Side-chain chemistry of a nanobody against a Rhizophagus lipid transfer protein

A site that mixes greasy and polar groups poses a double problem: a binder must cover the hydrocarbon without stranding the hydrogen-bonding groups beside it. On the phosphatidylglycerol/phosphatidylinositol transfer protein of Rhizophagus, strands bearing phenylalanine, leucine and valine adjoin an asparagine-rich loop. All structures and effects described here were computed, by comparing modelled interfaces, and none was measured.

The target sequence was: MPYRISNIITVSIQPDPPLANQPAIFTISGTLKTGVITTGSKLVIFVLDNNGNTLGEALTDDICSFPGMTCPANYFSLIRKVQILNLPATYSFVVQILDASGKTLGCSLGTVTGTN

The starting nanobody was: QVQLQESGGGLVQAGGSLRLSCAASGSISSVLATGWYRQAPGKEREFVAAIFISGSTNYADSVKGRFTISRDNAKNTVYLQMNSLKPEDTAVYYCAVLPLTRDRKRYWGQGTQVTVSS

Computed backbone of the complex, before any changes:
Amino acid sequence: MPYRISNIITVSIQPDPPLANQPAIFTISGTLKTGVITTGSKLVIFVLDNNGNTLGEALTDDICSFPGMTCPANYFSLIRKVQILNLPATYSFVVQILDASGKTLGCSLGTVTGTN
Amino acid sequence: QVQLQESGGGLVQAGGSLRLSCAASGSISSVLATGWYRQAPGKEREFVAAIFISGSTNYADSVKGRFTISRDNAKNTVYLQMNSLKPEDTAVYYCAVLPLTRDRKRYWGQGTQVTVSS
Repeated sequence: MPYRISNIITVSIQPDPPLANQPAIFTISGTLKTGVITTGSKLVIFVLDNNGNTLGEALTDDICSFPGMTCPANYFSLIRKVQILNLPATYSFVVQILDASGKTLGCSLGTVTGTN
Repeated sequence: QVQLQESGGGLVQAGGSLRLSCAASGSISSVLATGWYRQAPGKEREFVAAIFISGSTNYADSVKGRFTISRDNAKNTVYLQMNSLKPEDTAVYYCAVLPLTRDRKRYWGQGTQVTVSS
């Protein structure tokens, strides 16, 4: 289903909401219902404006390179510092987990209103 | 590749209604966001409405309360219900889809003409 949010990803952000022009710490965890985290599996973080346009470049990281990850795994537990720059008053952050082939294993979207 | 087909445009009297459809086909994984935009002759393309994978929606102020964006996941189709149409709504309406893919490339339809007569 191309219009479905997966519930396999838990995201917490400190500070919540993020403060403009300051770093935020994303804590991202979950357990897969299907699929596997292997070498080449990616964490992707990016931002959308309120019209659905991508803002800036995506952050992409190899999941198996994070401290505390042992691959292959059916879980992920990741801490990522994200620099927040020049965001509109309303925006959405997207956290995406990809397998090694680039297929989406999960996605979480959170909308932030009234900052900046 | 993602291919988009808009439909549902046409000629309608002021105060009337139309429903636009944006059907997506091709290699589609998940759709993160779908938007409707419009462009009148001699004007820049402007945002109309968006629906996100979460179900959240956003509308341009000029259409709030008159237009409703919705989706049918089984059909990979997003709809724009346009009520209380005004001559100012006359434009070519485009859908744009952001699939949840690695390259984060947005795909655009060919457009459908909406003409509102006074």

Numbering runs sequentially along each chain, without an antibody scheme. Every step altered the best design so far and was compared with it.

The binder with R102Y was predicted to be comparable to the starting design. In CDR3, Arg102 had hydrogen-bonded to the backbone of target Ser101, whereas tyrosine found no lasting partner. That bond apparently mattered little, and the change was set aside.

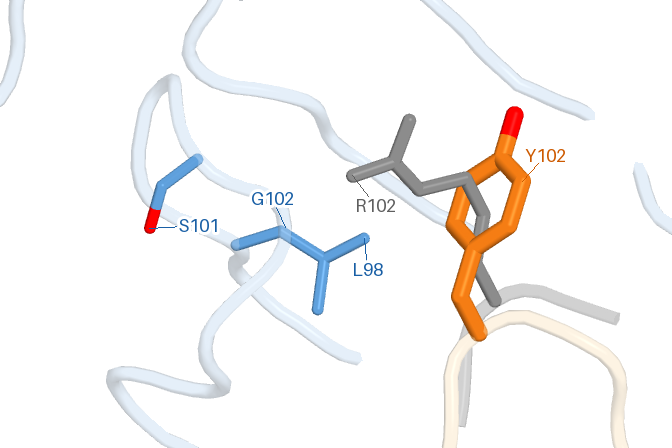
R102Y near target Leu98, Ser101 and Gly102, with the old side chain gray, the new one orange and target residues blue, as in all close-ups. The close-ups each come from a single predicted structure, whose polar contacts are dashed; the text follows the consensus of the predictions, so the two can differ.

Introducing I28V/L32W/F52P gave far looser predicted binding. In CDR1, Ile28 had touched target Pro2, and Leu32 had rested against target Phe46, Leu48 and Val94. In CDR2, Phe52 had covered target Leu48, Asn50, Gly52 and Leu109. The variant could not be placed reliably. Crowding by tryptophan or loss of the phenyl ring might have been responsible, but the changes could not be separated.

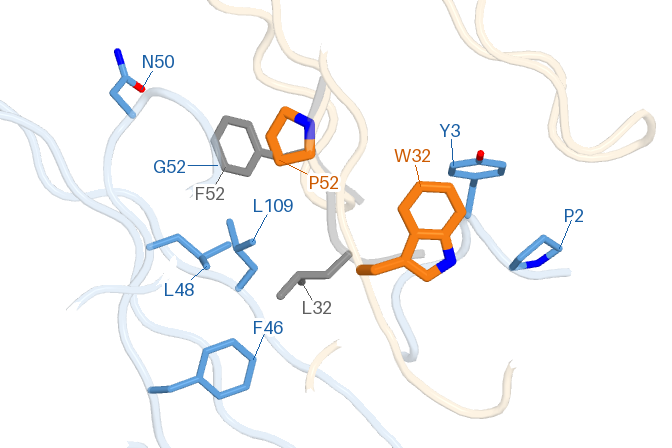
L32W and F52P laid onto the earlier pose, near target Phe46, Leu48, Gly52 and Leu109.

When N58E was introduced, predicted binding declined sharply. Asn58, in CDR2, had hydrogen-bonded to target Asn50 and Asn51 and to the Asn50 backbone; with glutamate, no dependable arrangement emerged. An amide both donates and accepts hydrogen bonds, so a longer carboxylate that only accepts them was probably a poor substitute.

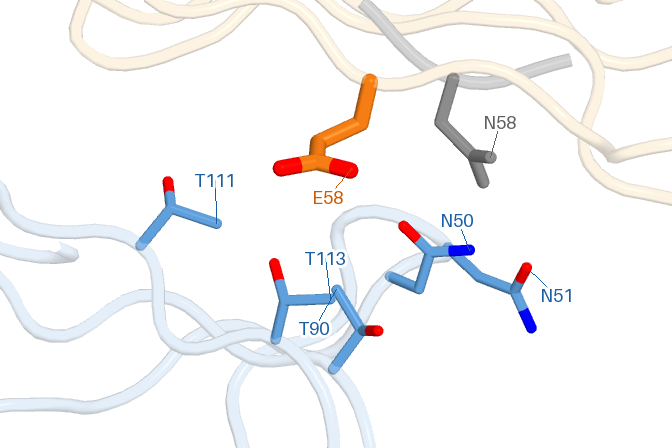
N58E beside target Asn50, Asn51 and Thr111.

L98D greatly weakened predicted binding. The binder's Leu98, in CDR3, had lain against target Leu48 and Thr54, and the aspartate variant had no trustworthy placement. Burying a charge against hydrocarbon is costly, which plausibly explained the loss.

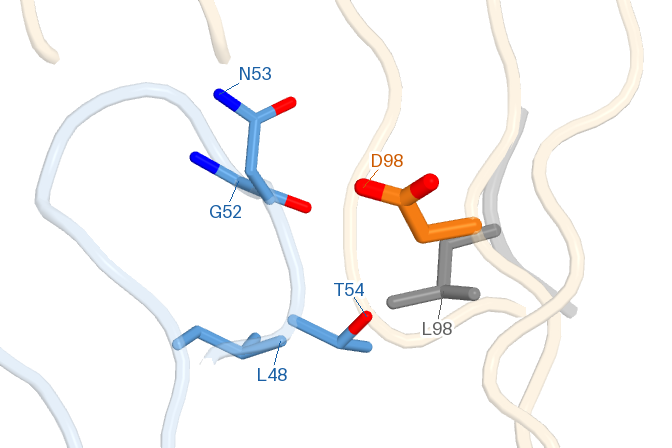
L98D laid onto the earlier pose, near target Leu48, Asn53 and Thr54.

With R106I, the modelled association seemed to deteriorate severely. Arg106 of CDR3 had hydrogen-bonded to target Asn53, which an isoleucine side chain cannot do. The position of the variant on the target was left uncertain.

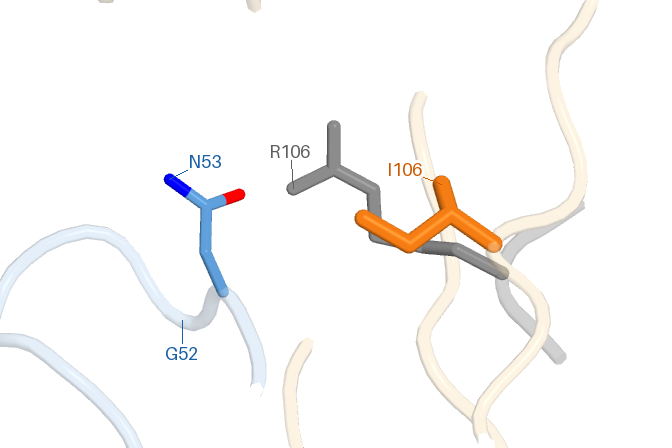
R106I laid onto the earlier pose, beside target Gly52 and Asn53.

Put simply, R106S was predicted to make the binder stick far less tightly. Again, no convincing complex replaced the one in which arginine met target Asn53. Serine can donate a hydrogen bond but is short and neutral, suggesting that polarity alone was insufficient.

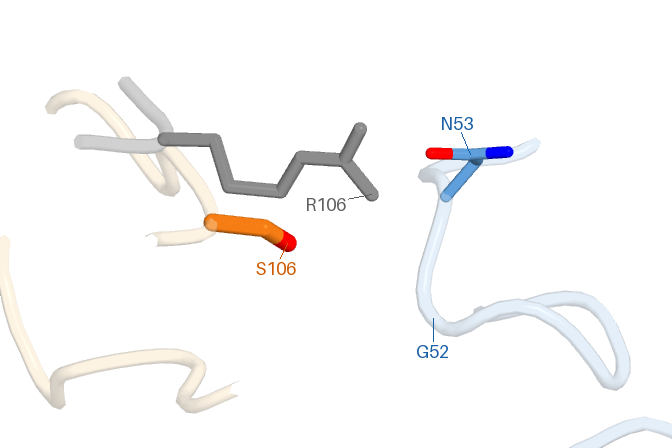
R106S beside target Gly52 and Asn53.

The binder with R106K was a stronger predicted hit and became the best design so far. Lysine preserved the hydrogen bond to target Asn53. Given the isoleucine and serine results, the position appeared to need a long, positively charged donor, although the contacts did not reveal why lysine surpassed arginine.

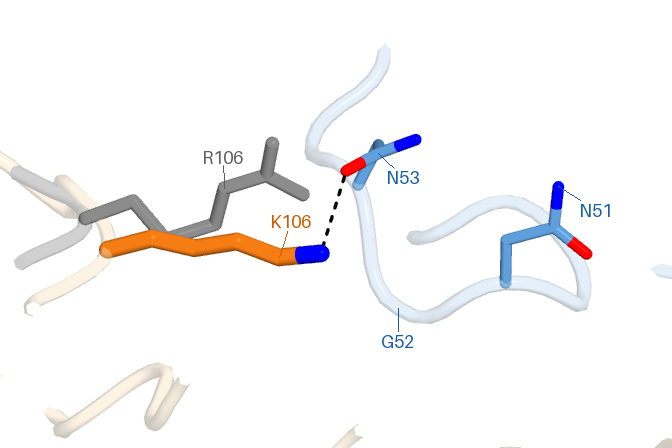
R106K beside target Asn51, Gly52 and Asn53.

Introducing N58S into this lysine-bearing design loosened predicted binding. Serine still touched target Asn50 and bonded to its backbone, but the other hydrogen bonds to Asn50 and Asn51 disappeared. A small hydroxyl seemingly did only part of the amide's work.

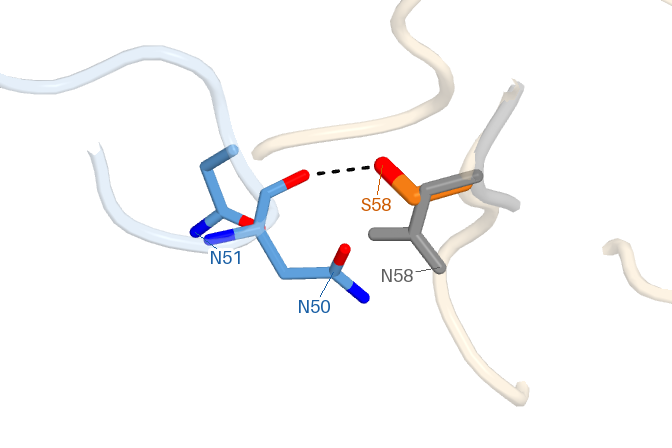
N58S beside target Asn50 and Asn51.

When S54D was introduced, modelled binding declined. Ser54, in CDR2, had only grazed target Ile5 and Leu109, whereas aspartate pressed against Leu109. The closer contact set a charge beside a nonpolar side chain, which was probably unfavorable.

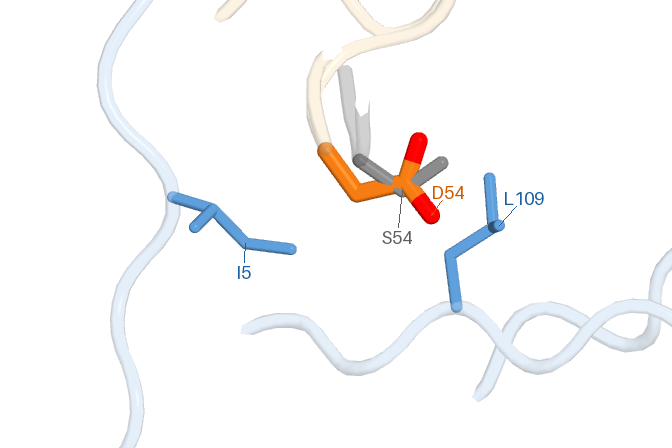
S54D near target Ile5 and Leu109.

L32Y markedly weakened predicted binding. Tyrosine retained leucine's contacts with target Phe46 and Val94, reached Cys107 and hydrogen-bonded to Gln96. Elsewhere, binder Leu98 gained contact with target Thr54 and binder Arg104 with target Ala58, while binder Leu100 lost its contact with Gln96. The larger ring may have disturbed CDR3; in any case, added contacts did not make a better design.

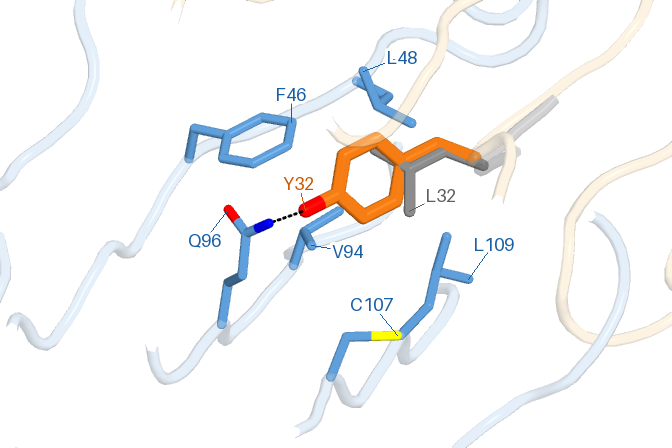
L32Y among target Phe46, Val94, Gln96 and Cys107.

With T34M, the computed association seemed to deteriorate. Binder Thr34 had merely brushed target Tyr3, and methionine made no persistent contact. So small a difference at the interface did not explain the result.

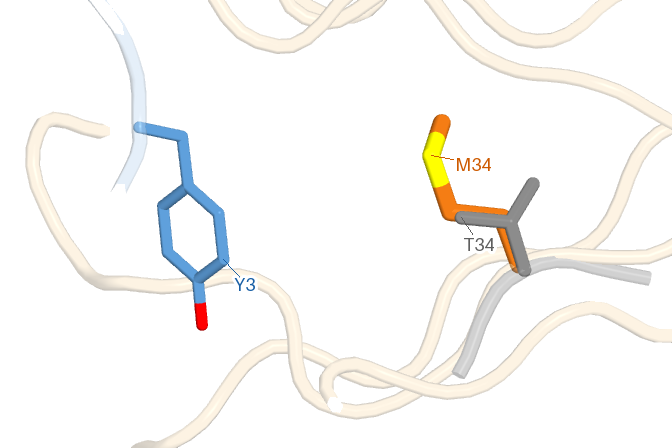
T34M near target Tyr3.

N58T was predicted to make the binder stick much less tightly. Like serine, threonine kept contact with target Asn50 and its backbone but gave up the remaining hydrogen bonds to Asn50 and Asn51. Framework Asn76 also came against target Tyr3. The contacts left unclear why threonine cost more than serine, but every substitute tried pointed to a need for the amide.

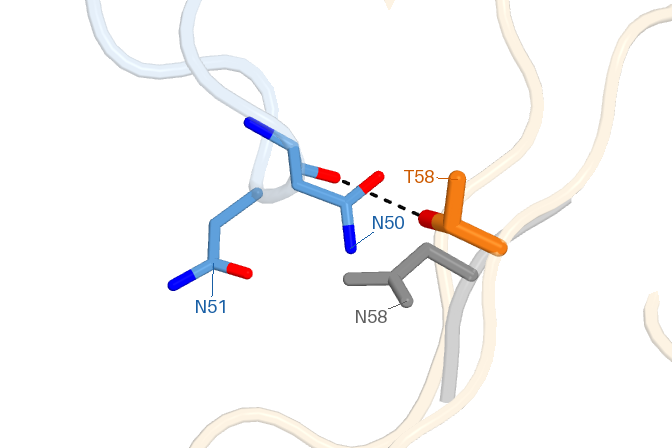
N58T beside target Asn50 and Asn51.

The binder with S56R was a stronger predicted hit and was carried forward, together with Lys106. In CDR2, Ser56 had scarcely reached target Thr111; arginine lay against it and hydrogen-bonded to target Asn50. The longer side chain apparently outweighed the accompanying loss of a hydrogen bond from framework Tyr37 to the backbone of target Asn51.

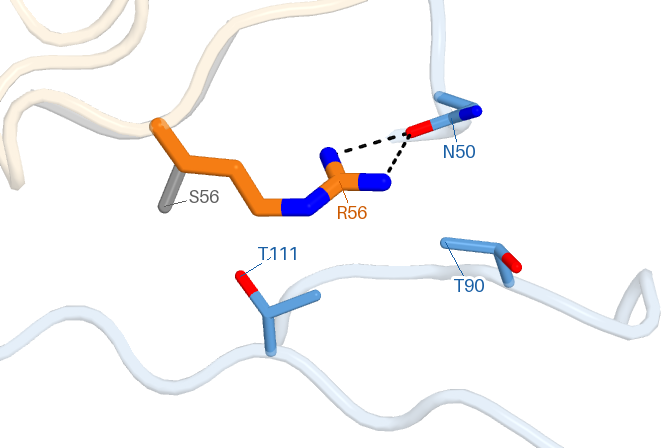
S56R near target Asn50, Thr90 and Thr111.

Introducing A33V/L100P/T101G gave tighter predicted binding, and all three changes were retained. In CDR1, Val33 settled against target Gly52, which alanine had hardly touched. In CDR3, Leu100 had contacted target Phe46, Gln96, Thr104 and Cys107, of which proline kept only Cys107. Gly101 formed a backbone hydrogen bond to target Gln96, where threonine had had no stable partner. Rigid proline beside flexible glycine may have reshaped the loop favorably, but no single change could be credited.

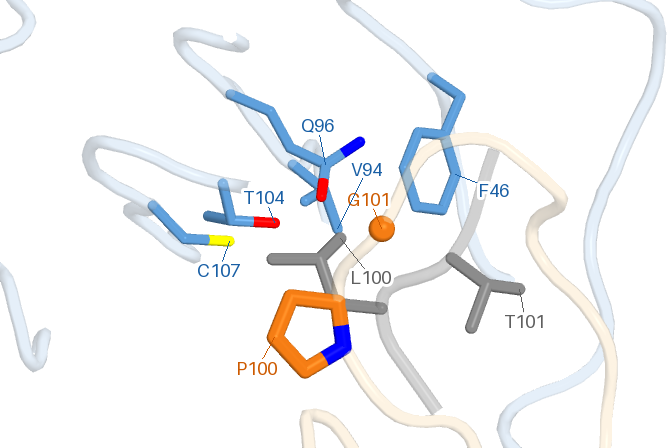
L100P and T101G near target Phe46, Gln96, Thr104 and Cys107.

When R56K/L98D/R102H was introduced, predicted binding fell steeply. Lys56 reproduced arginine's contacts with target Asn50 and Thr111, and His102, like Arg102 in the preceding design, only skimmed the target. Asp98 lost leucine's contact with target Leu48 and just grazed Gly52. Binder Tyr37 also lost its hydrogen bond to target Asn53, and binder Arg104 its contact with target Ala58. L98D was the likeliest cause, having been very damaging alone, although the other changes may have contributed.

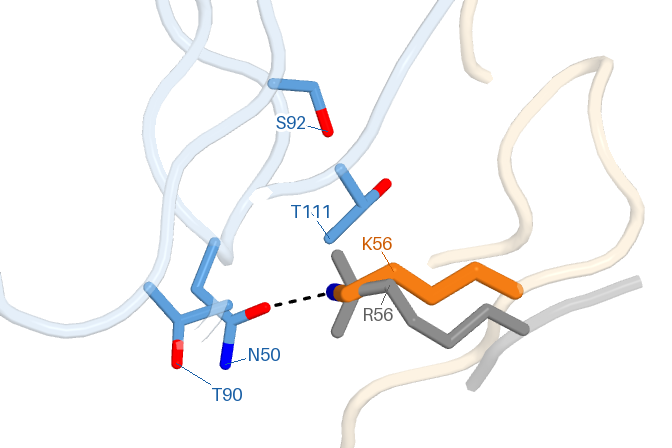
R56K near target Asn50, Ser92 and Thr111.

K106M greatly weakened predicted binding. The hydrogen bond to target Asn53 vanished and the binder adopted a different pose, in which methionine lay against target Leu48 and Gly52 and formed a backbone-to-backbone hydrogen bond with Gly52. Methionine approaches lysine in length but lacks its charged donor, so reach alone appeared insufficient.

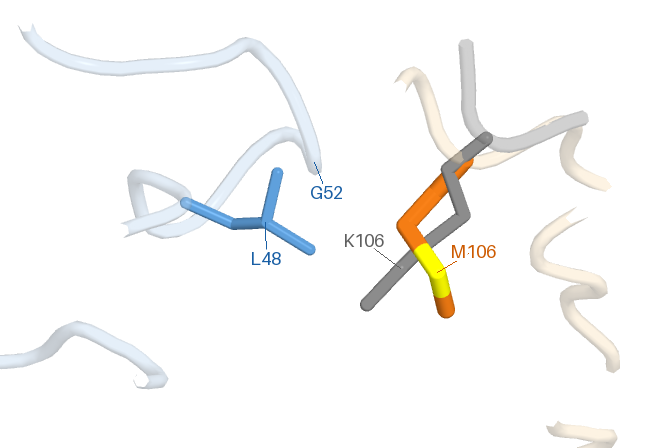
K106M near target Leu48 and Gly52, with the old binder laid onto the new pose.

The best design overall carried A33V/S56R/L100P/T101G/R106K. It was predicted to bind far better than the starting nanobody, and its interface was modelled with confidence.

Its sequence was: QVQLQESGGGLVQAGGSLRLSCAASGSISSVLVTGWYRQAPGKEREFVAAIFISGRTNYADSVKGRFTISRDNAKNTVYLQMNSLKPEDTAVYYCAVLPPGRDRKKYWGQGTQVTVSS

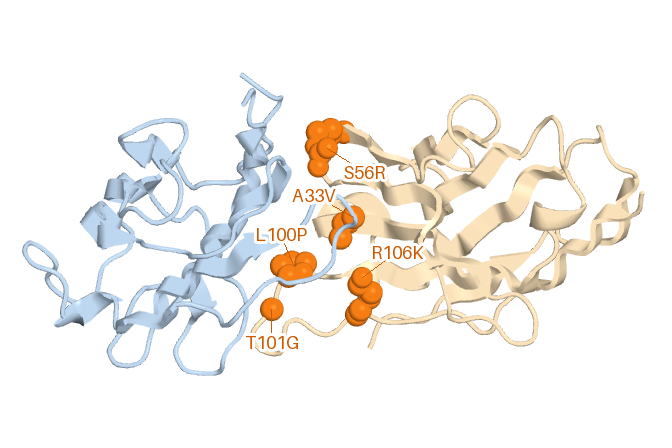
The final complex, with the target pale blue, the binder pale orange and side chains that differ from the start as orange spheres.

Taken together, the predictions favored hydrogen-bond donors of suitable reach around the target's asparagine loop: binder Asn58 facing Asn50 and Asn51, Arg56 spanning Asn50 and Thr111, and Lys106 meeting Asn53, which framework Tyr37 also bonded. On the nonpolar strands, they favored leucine at binder positions 32 and 98, against target Val94 and Leu48 respectively. Binder Val33, Pro100 and Gly101 were favored as a group. Binder Phe47, Phe52, Ile53 and Arg104 completed the interface but were never tested individually, while position 102 accepted tyrosine with little effect.

The changes to avoid, by the same predictions, were acidic side chains at binder positions 54, 58 and 98, small hydroxyl residues at 58, tyrosine at 32, methionine at 34, and short or nonpolar residues in place of the charged donor at 106.